Engineer: A tyrosine at the very tip of the target chain stands out in an otherwise helical binding site. The target is a type II secretion system chaperone protein, and the binder is a nanobody.

Target: MTQIYDASPKELAAMAQRYLRDGILSRATYCYERLMYLGCLRRTGYLRLALVYTKQGKDNAAERVLNRYRAIYKY

Starting nanobody: QVQLQESGGGLVQAGGSLRLSCAASGHISSSYAIGWFRQAPGKEREFVGAIRWSDGSTSYADSVKDRFTISRDNAKNTVYLEMNNLKPEDTAVYYCAAGFELSPEYSNEDLVIYWGQGTQVTVSS

Computed backbone of the complex, before any changes:
Amino acid sequence: MTQIYDASPKELAAMAQRYLRDGILSRATYCYERLMYLGCLRRTGYLRLALVYTKQGKDNAAERVLNRYRAIYKY
Amino acid sequence: QVQLQESGGGLVQAGGSLRLSCAASGHISSSYAIGWFRQAPGKEREFVGAIRWSDGSTSYADSVKDRFTISRDNAKNTVYLEMNNLKPEDTAVYYCAAGFELSPEYSNEDLVIYWGQGTQVTVSS
């Protein structure tokens, strides 16, 4: 069993999607935030993190992630 | 929180036209796109088209380009799908959808945040 702290970026991405599918939003958030900190969050990962924040009612956090997404992808 | 309600579905003859409406309740921030997906019997739900709330720009799936038009009424918080020259293969349940990025390139349904209940469109041959 891979622990979240020791997980590779690929493992973190797979875990994030499974947690999101299962509705475990806090763990999905941790995985996406970890990927972002490591510089390994891909384009759709930013959108999924914003979605996860939105589902948690964290609209300010969602907007901050979307602003970072737009800065990177010139949107 | 945004709630989406579709209306305007029904039965229409091939070659005919139909206009769907999607009324959104709540605040639609400039970060959203609102659009349409459809699901035909036995098929996966697919992107139809969307309008970006920030600038009103539209995008469409290739299969409906030139036949379908998306527009909005900001005062009524309503998005419209005008469908022309309808074909039997357009028969589907049409869903209004809201997400941060809805386009042919980023049209996975798992990027949709809010869904409507769906409205049936049936095109008879």

How do they meet?

Analyst: All the structures and binding effects here come from computation, not measurement. The binder's R52 and E101 hydrogen-bond to that tyrosine, Y75. CDR3 covers a hydrophobic patch including the target's L47, L51 and L66 and reaches its R43 and R48, while S31 in CDR1 hydrogen-bonds to the target's E63 and R70. This is our template until a design scores above it.

Engineer: What does Y32R in CDR1 do?

Analyst: It scores below the template. Y32 only grazes the target's T54, and with arginine there is no reliable placement of the binder. So faint a contact hardly explains the result, though the ring may help support the binder's own loops.

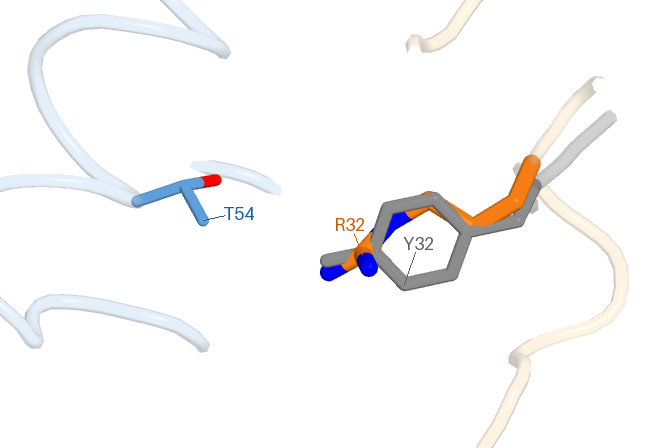
Y32R beside the target's T54, with the old side chain gray, the new one orange and target residues blue. Only one of the repeated predictions is pictured each time, with dashes for its possible hydrogen bonds; the text counts only contacts that most of the models share.

Engineer: How about F100W in CDR3?

Analyst: Predicted binding is far weaker. F100 rests against the target's A50, T54 and L66, a largely nonpolar surface suited to a phenyl ring. The tryptophan design has no dependable pose, so I can only infer that the larger ring fits poorly.

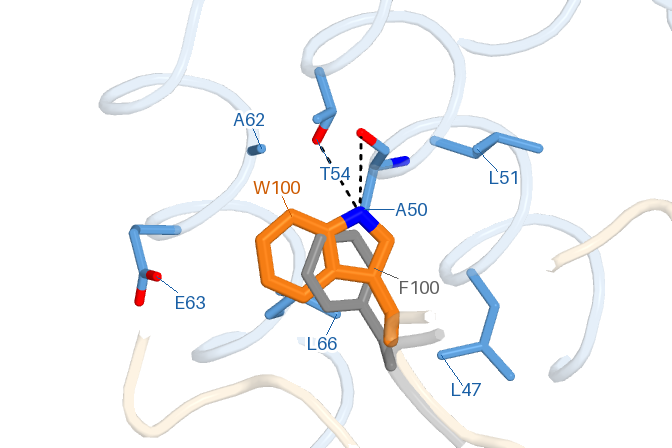
F100W among target residues including A50, T54 and L66.

Engineer: And proline there, F100P?

Analyst: That swap is computed to be unfavorable, and the binding arrangement becomes uncertain. Proline lacks the reach that takes phenylalanine to the target's A50, T54 and L66, and it also restricts the backbone. Either could matter.

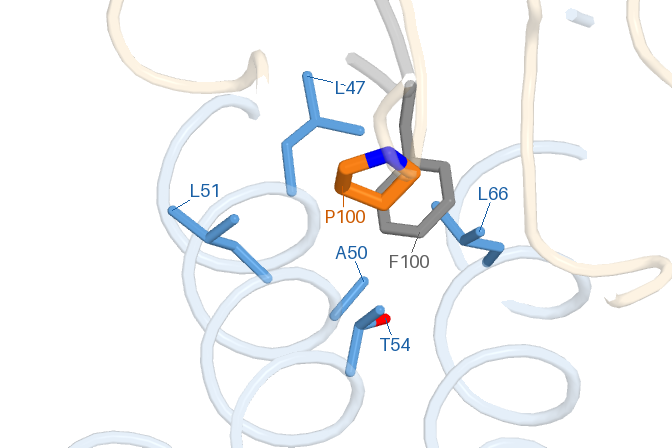
F100P with the target's L47, A50, L51, T54 and L66.

Engineer: What happens next door with E101W?

Analyst: The design is predicted to bind more weakly. E101 lies against the target's L47 and Y75 and hydrogen-bonds to the latter. Tryptophan trades the carboxylate for a bulky ring, which may spoil that partly polar fit, but its own contacts cannot be trusted.

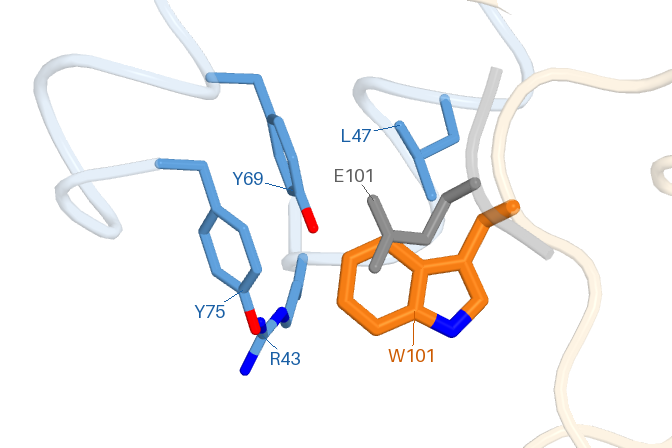
E101W with the target's R43, L47, Y69 and Y75.

Engineer: Suppose R52F in CDR2 comes with V112Y in CDR3.

Analyst: The pair scores far below the template. Phenylalanine cannot make the hydrogen bond that R52 gives the target's Y75, and tyrosine adds bulk where V112 just brushes the target's L51. No convincing pose emerges, and the blame cannot be divided between the swaps.

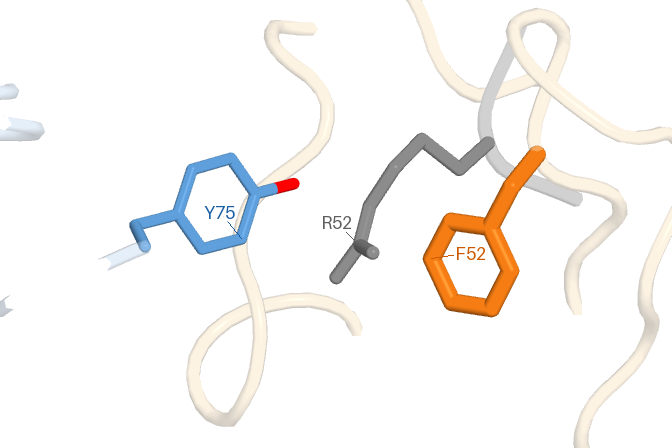
R52F beside the target's Y75.

Engineer: What about R52Y together with F100W?

Analyst: Predicted binding is much weaker, with no settled pose. This replaces both the arginine bonded to the target's Y75 and the ring seated on its A50, T54 and L66. F100W alone is already very unfavorable in the predictions, so we learn little about tyrosine at 52.

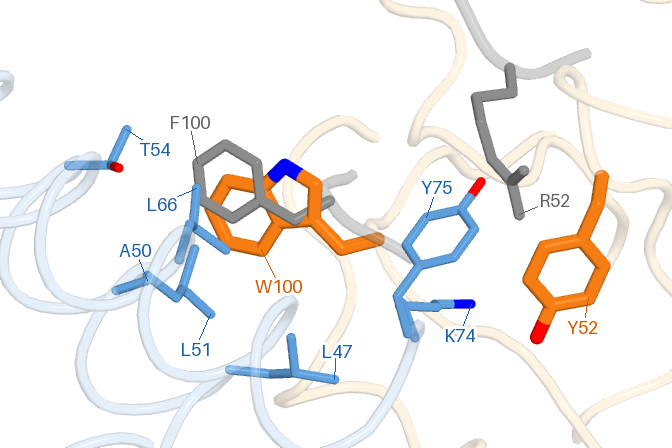
F100W and R52Y with target residues including A50, T54, L66 and Y75.

Engineer: Still on the starting sequence, how does S54R in CDR2 fare?

Analyst: It is predicted to bind more tightly and becomes the template. S54 has no consistent contact, whereas the new arginine lies against the target's R70. Both are positive, but arginines can stack their flat ends and long stems, and that packing may outweigh the repulsion. The binder's E101 also gains a salt bridge to the target's R43, which could contribute.

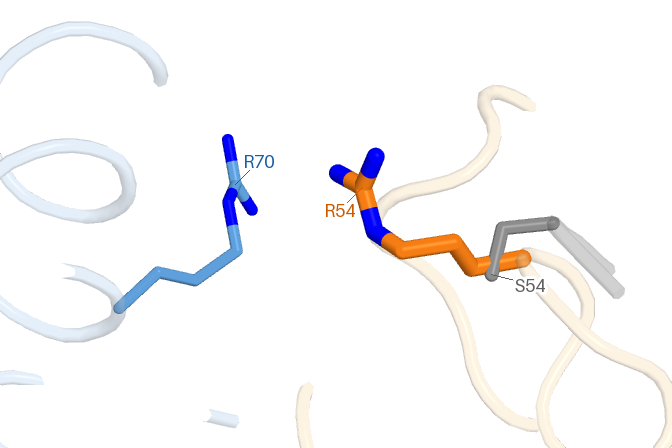
S54R next to the target's R70.

Engineer: With S54R in place, what does E101H do?

Analyst: The swap is computed to be favorable, so it is carried forward. In the template, E101 bridges to the target's R43, contacts L47 and Y75, and now directs its hydrogen bond to Y69. Histidine gives up the salt bridge but keeps the rest, and the binder's R52 gains a hydrogen bond to the backbone of Y75. A compact polar ring seems to suit a spot that offers both packing and hydrogen bonding.

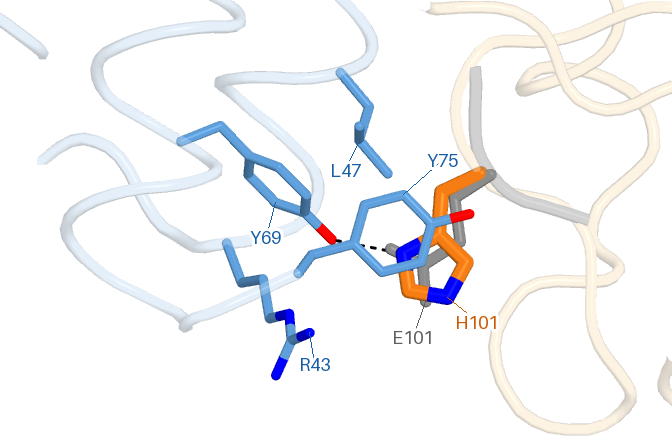
E101H amid the target's R43, L47, Y69 and Y75.

Engineer: How do H101G and Y106I, both in CDR3, do together?

Analyst: They score far below the template. Glycine scarcely reaches the target's L47 and Y75 and loses the bond to Y69. Y106 hydrogen-bonds to the target's R43 and leans on R43 and T44, while isoleucine offers only packing, against R43 and L47. The binder's R52 also loses its bond to Y75, and F100 exchanges the target's T54 for L51. The lost polar contacts are a plausible cause, but neither swap is isolated.

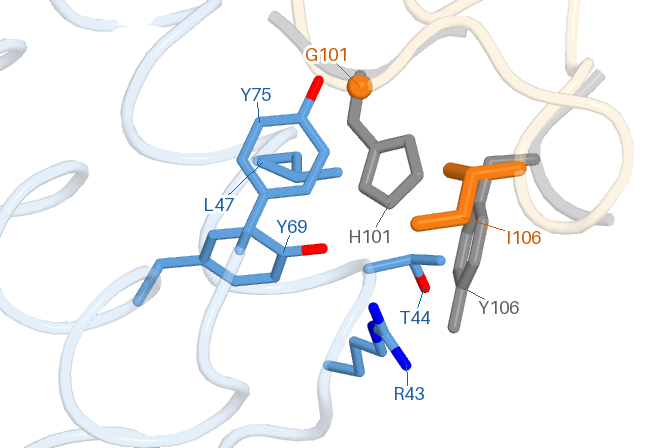
Y106I and H101G with the target's R43, T44, L47, Y69 and Y75.

Engineer: Further along CDR3, what about L111F?

Analyst: It is predicted to bind much more weakly. L111 sits against the target's L47 and R48. Phenylalanine keeps those and adds T44, and the binder's Y106 picks up L47, but the salt bridge from the binder's D110 to R48 disappears. The ring may disturb the arrangement around R48 more than the added packing repays.

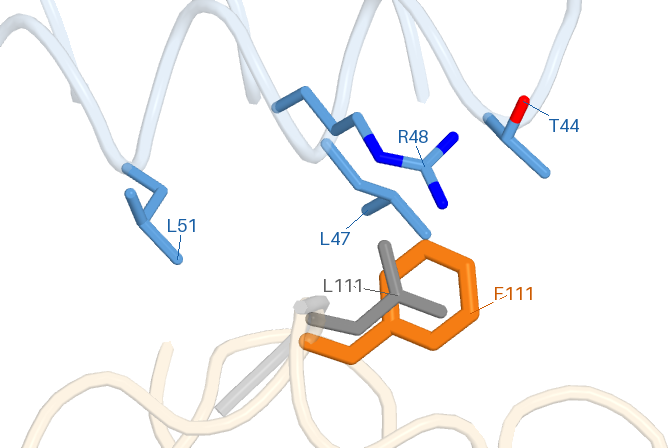
L111F against the target's T44, L47, R48 and L51.

Engineer: And H101F?

Analyst: That is computed to be strongly unfavorable. Phenylalanine still covers the target's L47 and Y75, but it cannot hydrogen-bond to Y69, and the binder's R52 lets go of the Y75 backbone. This suggests that histidine's nitrogens matter as well as its flat shape.

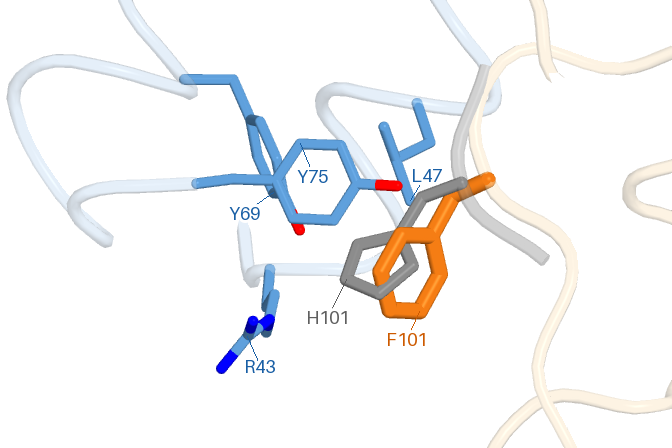
H101F near the target's R43, L47, Y69 and Y75.

Engineer: What does I113F do, near the end of CDR3?

Analyst: Predicted binding is far weaker. Old and new side chains both rest on the target's L51, so the contacts do not explain the drop. A rigid ring may simply be harder to accommodate there.

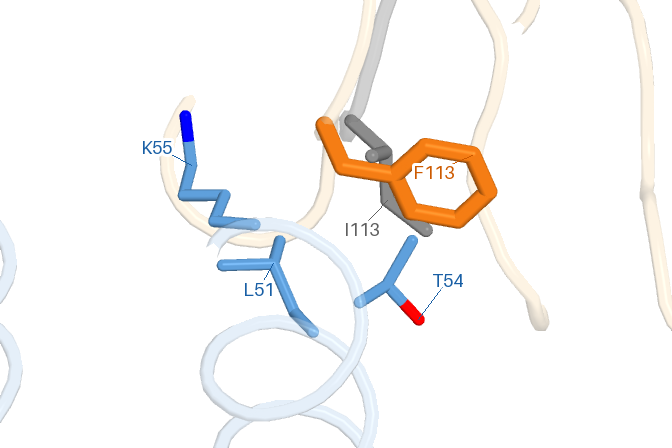
I113F alongside the target's L51, T54 and K55.

Engineer: How about F100Y with D110R?

Analyst: The design scores about level with the template, which stays as it is. Tyrosine keeps the packing on the target's A50, T54 and L66 and adds a hydrogen bond to T54. Arginine at 110 forfeits the salt bridge to the target's R48 and only skims R21, R48 and L51. A gain may offset a loss, or both effects may be small. Either way, the bridge is dispensable in this design, so its loss may not fully explain L111F.

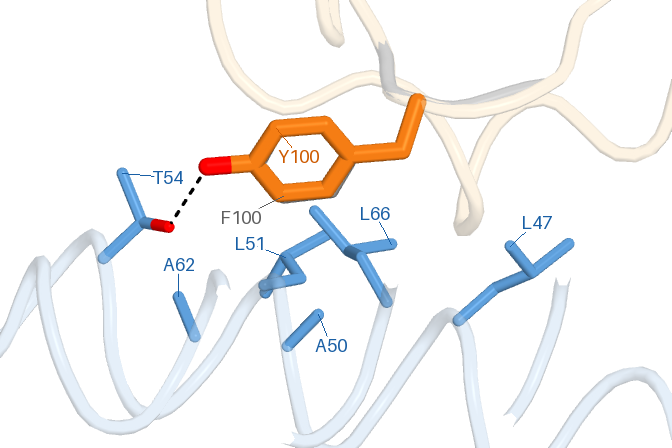
F100Y surrounded by target residues including A50, T54 and L66.

Engineer: What comes of F100N with Y114Q?

Analyst: The pair is predicted to bind far more weakly, and its placement is unreliable. Asparagine puts a small polar group where phenylalanine meets the target's A50, T54 and L66, while Y114 in CDR3 has only a glancing contact with T54. Losing F100 is my likelier suspect, though these swaps are not separated.

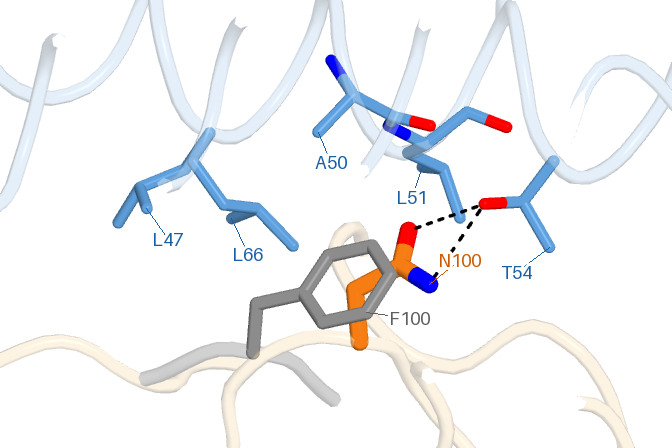
F100N facing the target's L47, A50, L51, T54 and L66.

Engineer: And N108S with I113L, both in CDR3?

Analyst: Predicted binding is stronger, and both swaps join the template. Position 108 hardly meets the target's R48 before or after. Leucine at 113 keeps the target's L51 and extends to T54 and K55, and the binder's F100 gains L51 too. Leucine is the same size as isoleucine but branches farther from the backbone, which may fit this helix better. The contacts point to I113L, but a contribution from N108S cannot be excluded.

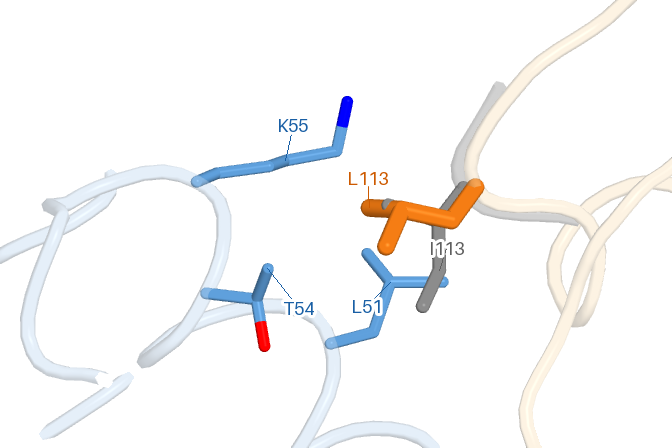
I113L with the target's L51, T54 and K55.

Engineer: From there, what does S108T do?

Analyst: Predicted binding is essentially unchanged, so serine stays. Threonine, like serine, only brushes the target's R48, and its extra methyl group apparently finds little to do.

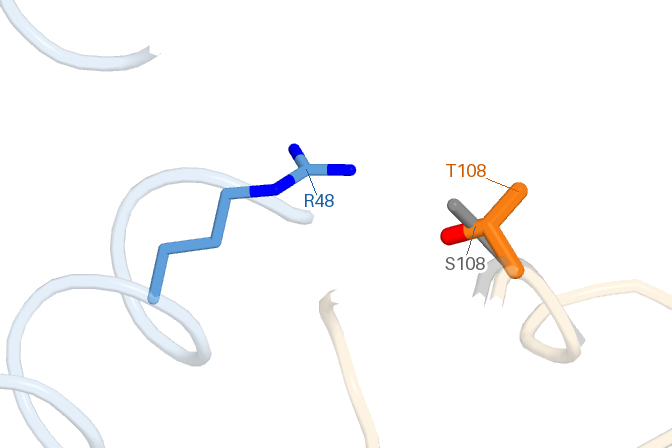
S108T beside the target's R48.

Engineer: Which design comes out best overall?

Analyst: The one carrying S54R, E101H, N108S and I113L. It scores far above the starting nanobody, and its interface is predicted with confidence.

Final nanobody: QVQLQESGGGLVQAGGSLRLSCAASGHISSSYAIGWFRQAPGKEREFVGAIRWRDGSTSYADSVKDRFTISRDNAKNTVYLEMNNLKPEDTAVYYCAAGFHLSPEYSSEDLVLYWGQGTQVTVSS

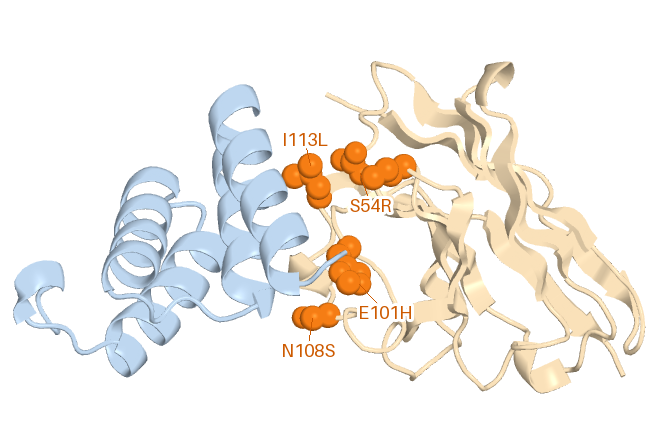
The whole final complex, with the target pale blue, the binder pale orange and the side chains that differ from the start as orange spheres.

Engineer: So what does this target want from a binder?

Analyst: The predictions favor closely sized hydrophobic side chains in CDR3. That means a phenyl ring at 100 on the target's A50, L51 and L66, leucine at 111 on its L47 and R48, and leucine at 113 along its L51, T54 and K55. At 101 they favor histidine, which packs against the target's L47 and Y75 while hydrogen-bonding to Y69.

Around that core, the binder's R52 holds the target's Y75, and arginine at 54 is favored against the target's R70 despite the like charge. The binder also retains S31 bonded to E63 and R70, Y106 bonded to R43, and D110 paired with R48, although no single swap tests these or R52. Position 108 accepts serine or threonine.

The predictions argue against tryptophan or proline at 100, tryptophan or phenylalanine at 101, phenylalanine at 111 or 113, and arginine at 32. On this surface, they favor a close fit with the hydrogen bonds to Y69 and Y75 intact over extra aromatic bulk.